Side-chain recognition between a nanobody and a MazG domain protein

The target is a bacterial protein containing a putative NTP pyrophosphohydrolase MazG catalytic core domain.

Target sequence: MKKFDSNYKLLEDMYRDGYFPNFLVDKVKNLVQEVITLLETGERDLENIQRKFDEMTLAINDLEEEFEENDSELETAARESIGETVAYILEWFDIDIDVETAISEREW

Starting nanobody, numbered sequentially along the chain: QVQLVESGGGLVQAGGSLRLSCAASERTSDLKAVGWFRQAPGKEREFVAAIWLFAGATDYADSVKGRFTISRDNNKNTISLQMNSLKPEDTAVYYCAAQDEWSRLKREENYAHWGQGTQVTVSS

Structure prediction before any mutation:
């Protein structure tokens, strides 16, 4: 079983940007971590992996209202941060899914 | 259209250093990553290093880890490859390339834009 890079800080740029409340970034990070946790178990079936990404992405969609209630928004910088994080995860675990496919359910 | 221009190549003694630069045209806002590839005579082009352009995470081929460093100059629209402890087997034409979409960094077919290459020769 391969473990994720312990030196990679998930969503660091969102945490450093005062536009995004930290407690909401924590929720996004926890959702991303669930995909990482699945991959660390050795899961490599692309359909199962895609389903897990869909669960993550749909849950992030549901956070949009909470961001807006806290004078924030899942916008271009958030999209870039989440997208690059997903790209890194896919590269690290050598998963043959395009990033745009992995997060295709996104509304952000 | 994105145009990439490499510079900094040349002749260097084994154990020496070179710094390659990749300058991108003014149309860089849609790029997701920049990578360096190299091709020695008679060999297939191989991945060297890449950097994600938003957050700056990097990846390296095993053969260059610890010797090469890819970096972005935030005050300039350039990506640099610092090559230290050079060996004769590092001799190749080095290409800068860029991705329009997030994709696998080590696969050359995922790069839409390519420079013309710069020669690096490491003498023994």
């Amino acid at each position: 079983m391969k473990k994720f890079d312990s030196n990679y800080k998930l969503l660091e740029d969102m945490y450093r940007d005062g536009y995004f409340p930290n407690f909401l970034v924590d929720k996004v990070k926890n959702l991303v971590q669930e995909v990482i946790t699945l991959l660390e178990t050795g899961e490599r079936d692309l359909e199962n992996i895609q389903r897990k990404f869909d669960e993550m992405t749909l849950a992030i969609n549901d956070l949009e209202e909470e961001f807006e209630e806290n004078d924030s928004e899942l916008e271009t910088a958030a999209r870039e941060s989440i997208g690059e994080t997903v790209a890194y995860i896919l590269e690290w675990f050598d998963i043959d899914i395009d990033v745009e496919t992995a997060i295709s359910e996104r509304e952000w | 259209q994105v145009q990439l221009v490499e510079s900094g190549g040349g002749l260097v003694q084994a154990g020496g250093s070179l710094r390659l630069s990749c300058a991108a045209s003014e149309r860089t806002s849609d790029l997701k990553a920049v990578g360096w590839f190299r091709q020695a005579p008679g060999k297939e082009r191989e991945f060297v290093a890449a950097i994600w352009l938003f957050a700056g995470a990097t990846d390296y081929a095993d053969s260059v880890k610890g010797r090469f460093t890819i970096s972005r100059d935030n005050n300039k629209n350039t990506i640099s490859l610092q090559m230290n402890s050079l060996k004769p087997e590092d001799t190749a034409v080095y290409y800068c390339a860029a991705q329009d979409e997030w994709s696998r960094l080590k696969r050359e077919e995922n790069y839409a834009h390519w420079g013309q290459g710069t020669q690096v020769t490491v003498s023994s």

All structures and binding effects described here, however plausible, are computed predictions and not measurements.

The first mutant, K106->H, shows no predicted departure in affinity from its parent, the starting nanobody. Neither lysine nor histidine at this CDR3 position gives a reliable binding geometry, so there are no contacts to compare. The parent, meaning the best design so far, stays as it is.

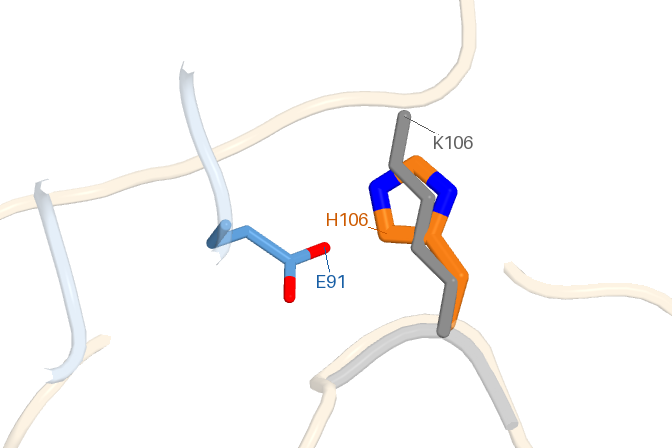
K106->H near target E91, with the old side chain gray, the new one orange and target residues blue. In every panel, a dashed line is a polar contact in that particular model; the description keeps to bonds found in a majority of the models.

When A55->L is modeled in CDR2, the complex is destabilized. Neither version can be placed on the target with confidence, so contacts cannot explain the cost of the larger side chain. Alanine stays.

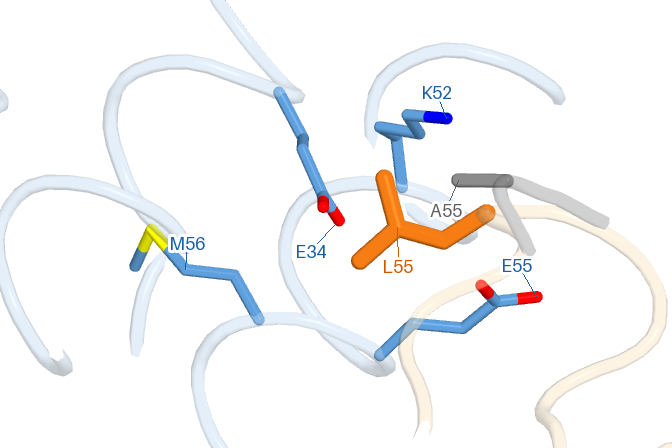
A55->L with target E34, K52, E55 and M56, the parent laid onto the mutant's pose.

With F54->G, the parent is predicted to be outperformed. The nanobody now adopts a defined position, in which the backbone of G54 in CDR2 hydrogen-bonds to target E84. Removing the phenyl ring plausibly lets the loop approach this acidic helix residue. The mutant becomes the parent.

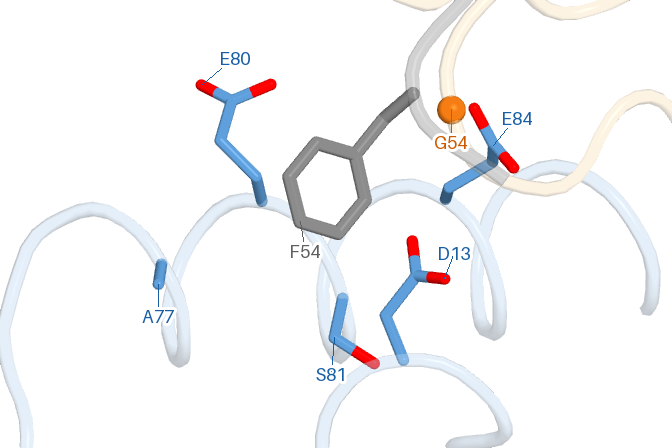
F54->G with target D13, A77, E80, S81 and E84.

If W52->R/W102->K is made, predicted binding falls sharply. In the parent, W52 of CDR2 rests against target E84, A87, Y88 and E91, while W102 of CDR3 covers target E80, G83, E84, A87 and V99. The mutant has no dependable placement and is dropped. Positive charge apparently cannot replace both aromatic rings, even on an acidic surface, though the two effects cannot be separated.

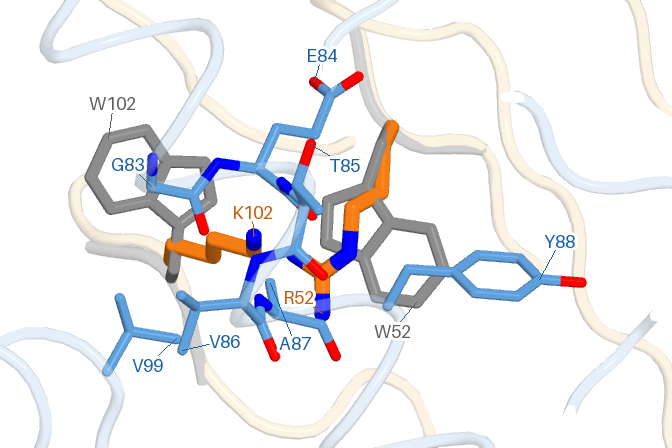
W52->R/W102->K laid onto the parent's pose, with target G83 through Y88 and V99.

The expectation for R107->S is that binding is essentially unchanged. R107 in CDR3 forms a salt bridge with D96 in a target loop, whereas serine makes no lasting contact. The ion pair seems to contribute little, as often happens when water competes for both charges. The parent keeps arginine.

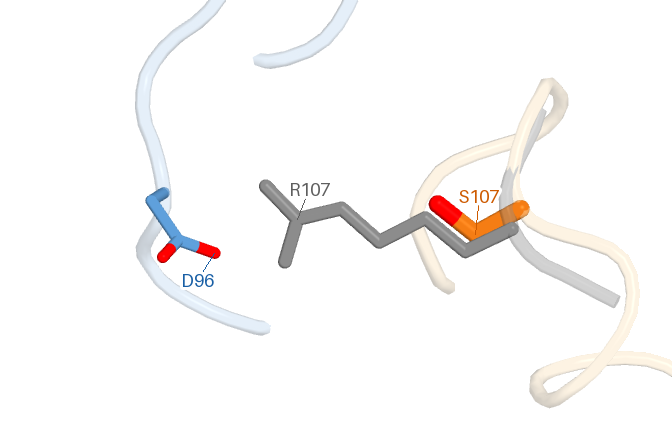
R107->S with target D96.

For R104->Y, predicted affinity declines steeply from the parent. R104 in CDR3 lies against target E91 and D94, forms salt bridges with both, and hydrogen-bonds to the backbone of target I95. Tyrosine has neither the charge nor the array of donors to reproduce this arrangement, and the binding geometry becomes uncertain. Arginine is retained.

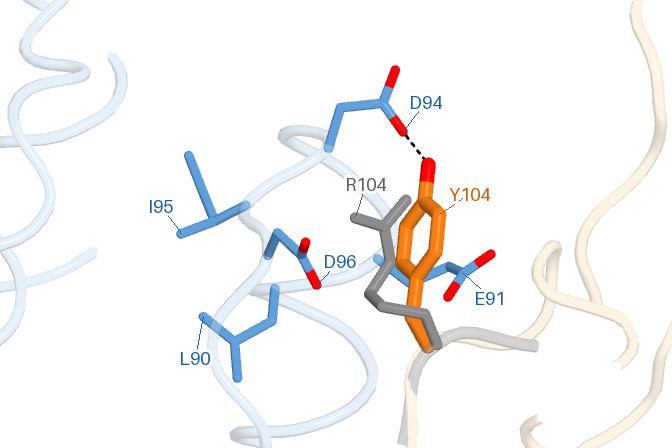
R104->Y with target L90, E91, D94, I95 and D96.

Modeling G54->R/R104->S gives a less stable complex. Binder R54 keeps the backbone bond to target E84, lies against D13, A77, E80 and S81, and adds a salt bridge to D13 and a hydrogen bond to the A77 backbone. Binder S104, however, replaces the arginine network with just a hydrogen bond to target E91. That loss may outweigh the new contacts, although neither mutation is tested alone. Both are discarded.

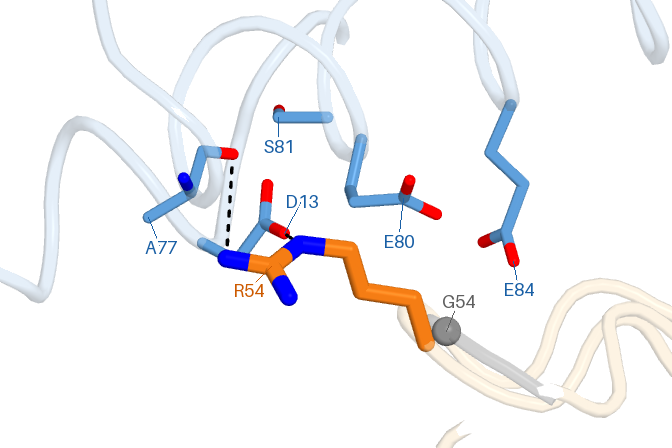
G54->R with target D13, A77, E80, S81 and E84.

Introducing K32->I leaves the parent as much the better predicted binder. K32 in CDR1 forms a salt bridge with target E80, and with isoleucine the nanobody has no well-defined position. This ion pair appears to help anchor the binder, which a short hydrocarbon side chain cannot do. Lysine stays.

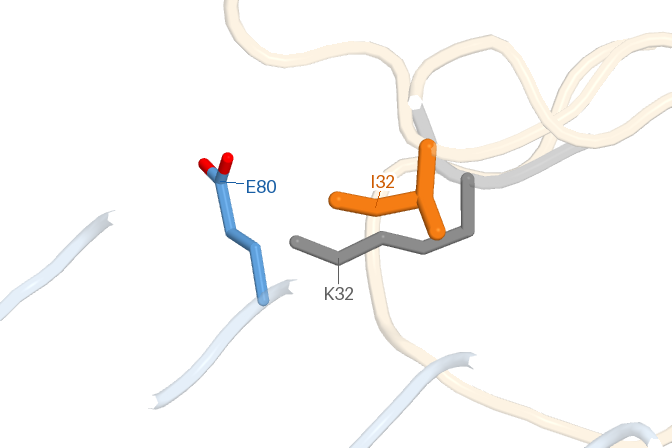
K32->I with target E80.

If A33->G/A57->G is made, predicted binding rises sharply. Position 33 in CDR1 has no persistent target contact before or after. In CDR2, A57 sits against target Y8 and Y88, which G57 only grazes. Elsewhere, binder D59 comes against target E91, and binder W102 trades contact with target A87 and V99 for hydrogen bonds to the side chain and backbone of E80. Losing the methyl groups may let the loops settle differently, but neither mutation can be credited alone. Both are carried forward.

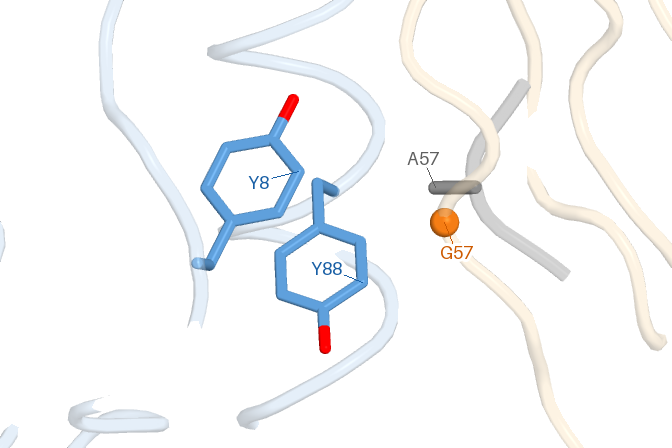
A57->G with target Y8 and Y88.

W52->F is expected to strengthen binding greatly. Phenylalanine preserves the contacts with target E84, A87 and Y88 and gives up the one with E91, while binder A55 now meets target Y8. The smaller ring probably fits the helix surface better and lets CDR2 sit closer. This mutant is the new parent.

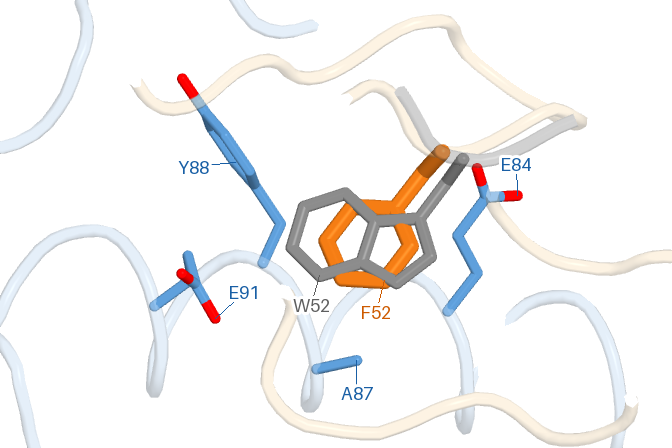
W52->F with target E84, A87, Y88 and E91.

Predicted affinity for R107->F is level with the parent. The salt bridge to target D96 disappears and phenylalanine finds no stable partner, while binder K106 gains a salt bridge to target D94. That may compensate, but the earlier serine mutant also suggests that the D96 pairing is dispensable. The mutation is not adopted.

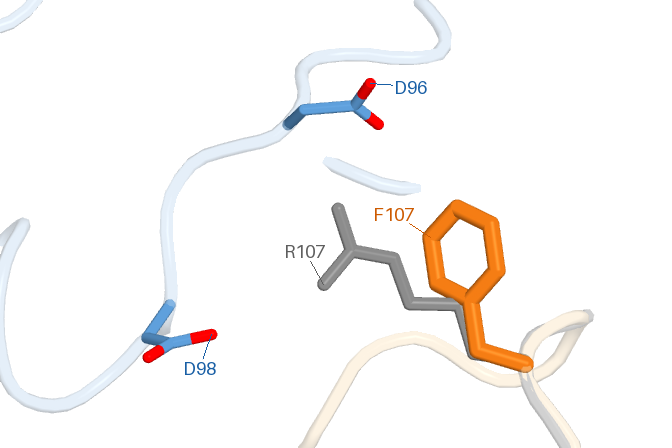
R107->F with target D96 and D98.

When A55->D is modeled, the complex is strongly destabilized. A55 touches target Y8 and hydrogen-bonds through its backbone to target E84, whereas the mutant cannot be placed reliably. A carboxylate here would lie near target E84 and E12, making repulsion a likely cause. Alanine is kept.

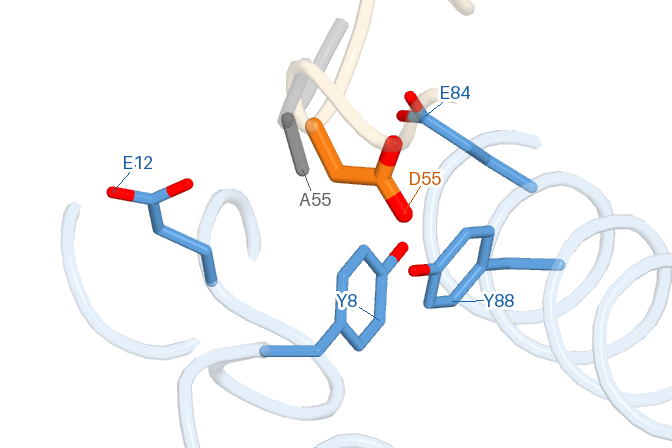
A55->D laid onto the parent's pose, with target Y8, E12, E84 and Y88.

Against G54->L, the parent is predicted to remain by far the better binder. Leucine keeps the backbone bond to target E84 and presses against D13, E80 and E84. Binder W102 loses its hydrogen bonds to target E80 and instead simply rests on E80 and V99. Covering carboxylates with hydrocarbon is probably costly, consistent with the earlier benefit of removing F54. Glycine stays.

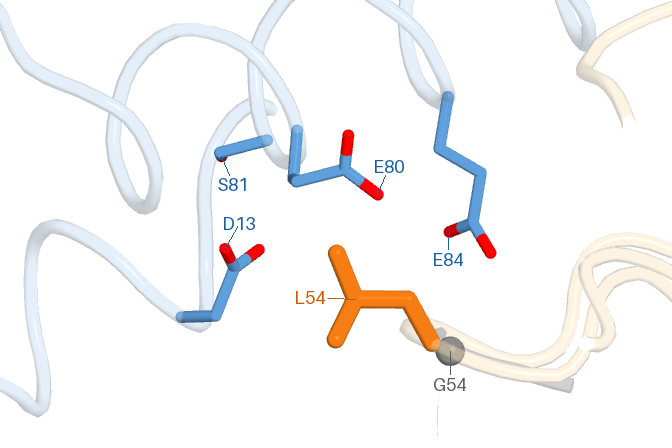
G54->L with target D13, E80, S81 and E84.

Making W102->S sends predicted binding far down. The tryptophan lies over target G83 and E84 and hydrogen-bonds to E80, and without it no convincing binding geometry emerges. A glycine in a helix leaves a shallow patch that a flat ring can cover, and serine is presumably too small to do so. The parent stands.

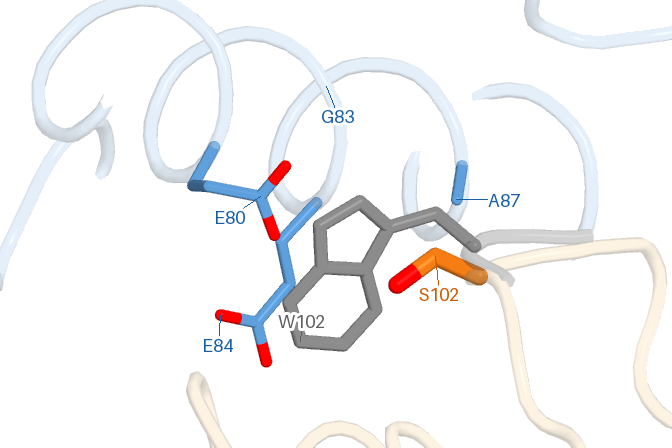
W102->S laid onto the parent's pose, with target E80, G83, E84 and A87.

The prediction for L53->I/K106->G is weaker binding. Either side chain at position 53 in CDR2 only brushes target E84. In CDR3, the backbone hydrogen bond from K106 to target E91 gives way to marginal contact. Glycine may loosen the loop, though an effect of the branched isoleucine cannot be excluded. Neither mutation is kept.

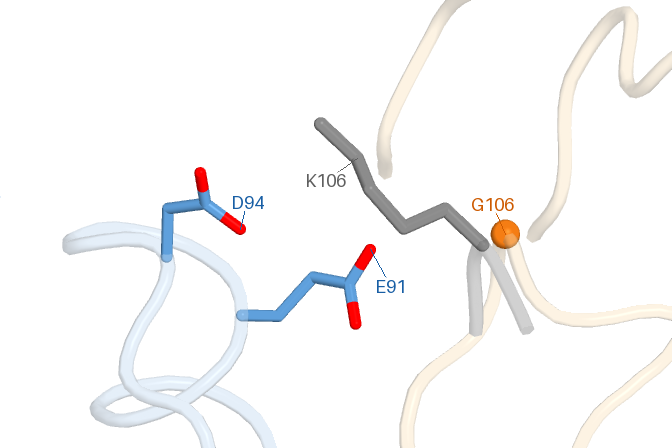
K106->G with target E91 and D94.

G56->Y/G57->S brings a large decline in predicted affinity. G56 just reaches target E84, and tyrosine makes no sustained contact in its place. S57 lies more fully against target Y8 and Y88, but binder F52 loses contact with target E84, and binder A55 with target Y8. Added bulk at one or both positions seems to displace CDR2. The glycines remain.

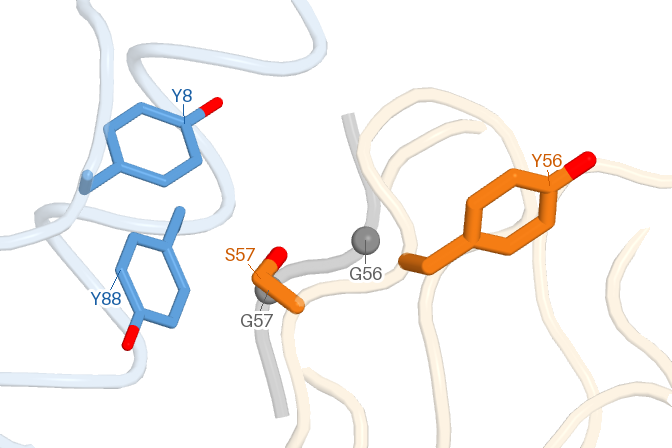
G56->Y/G57->S with target Y8 and Y88.

When F52->V/R107->Y is modeled, the complex is much less stable. The mutations remove the ring lying on target E84, A87 and Y88 and the salt bridge to D96, leaving the nanobody's placement unresolved. Since position 107 tolerates serine and phenylalanine, the small valine is the likelier cause, though it is not tested alone. The mutant is set aside.

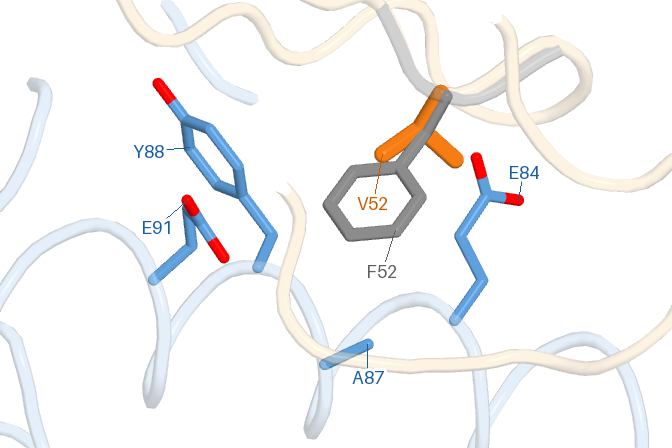
F52->V laid onto the parent's pose, with target E84, A87, Y88 and E91.

With F52->Y/D59->E, the parent is predicted to be the far stronger binder. Y52 keeps the ring contacts and adds a hydrogen bond to the backbone of target A87. E59 in CDR2, like aspartate, sits against the like-charged target E91, and binder K106 gains contact with E91 and a salt bridge to target D94. These contacts do not explain the loss; burying a hydroxyl or extending an acid toward E91 might. Neither mutation is adopted.

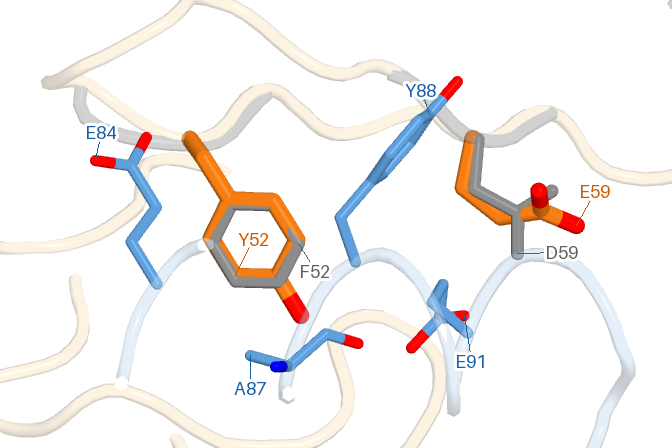
F52->Y/D59->E with target E84, A87, Y88 and E91.

A55->Q is expected to leave binding about the same. Glutamine retains the contact with target Y8 and the backbone bond to E84, and spreads over target L11, E12, D13, S81 and E84. It also hydrogen-bonds to target Y8, S81 and T85 and to the backbones of E12, D13 and S81. The cost of dehydrating and ordering a flexible polar side chain may cancel these gains. Alanine stays.

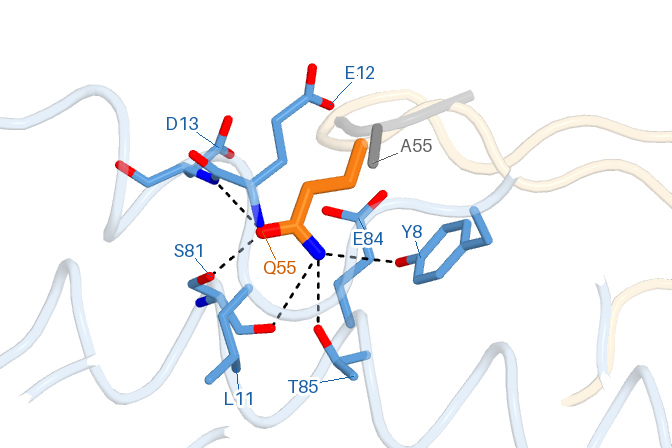
A55->Q with target Y8, L11, E12, D13, S81, E84 and T85.

The best design carries A33->G/W52->F/F54->G/A57->G. It has a confidently modeled interface and is predicted to bind far better than the starting nanobody.

Final sequence: QVQLVESGGGLVQAGGSLRLSCAASERTSDLKGVGWFRQAPGKEREFVAAIFLGAGGTDYADSVKGRFTISRDNNKNTISLQMNSLKPEDTAVYYCAAQDEWSRLKREENYAHWGQGTQVTVSS

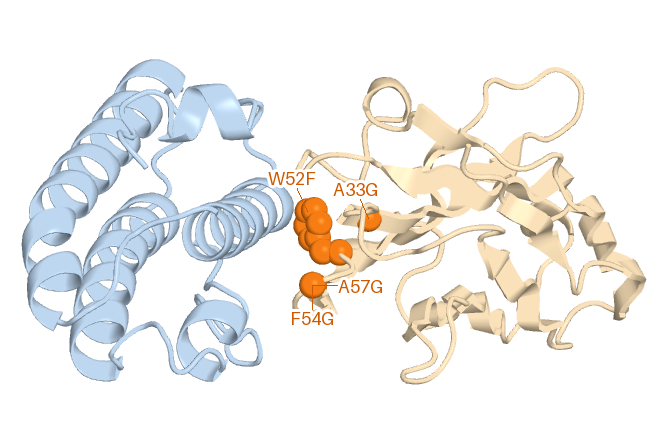
The final complex, with the target pale blue, the binder pale orange and the side chains that differ from the start as orange spheres.

The predictions favor a binder that lays aromatic rings along the target's acidic helix from E80 to E91 and places a positive charge at each end. Binder position 52 does best with phenylalanine, against target E84, A87 and Y88, and position 102 with tryptophan, over target G83 and bonded to E80. Binder K32 pairs with target E80, and binder R104 with target E91 and D94. The charge at binder position 107 is optional.

The predictions also favor a compact CDR2, with glycine at 54, 56 and 57 and alanine or glutamine at 55; the evidence for G57 is shared with G33 and G56. This goes with backbone hydrogen bonds from binder 54 and 55 to target E84, matched in CDR3 by those from 105 and 106 to target E91. The changes to avoid are bulky hydrophobic groups at 54 or 55, an acid at 55, and removal of the anchoring rings or charges. Extra contacts alone are no assurance of better predicted binding.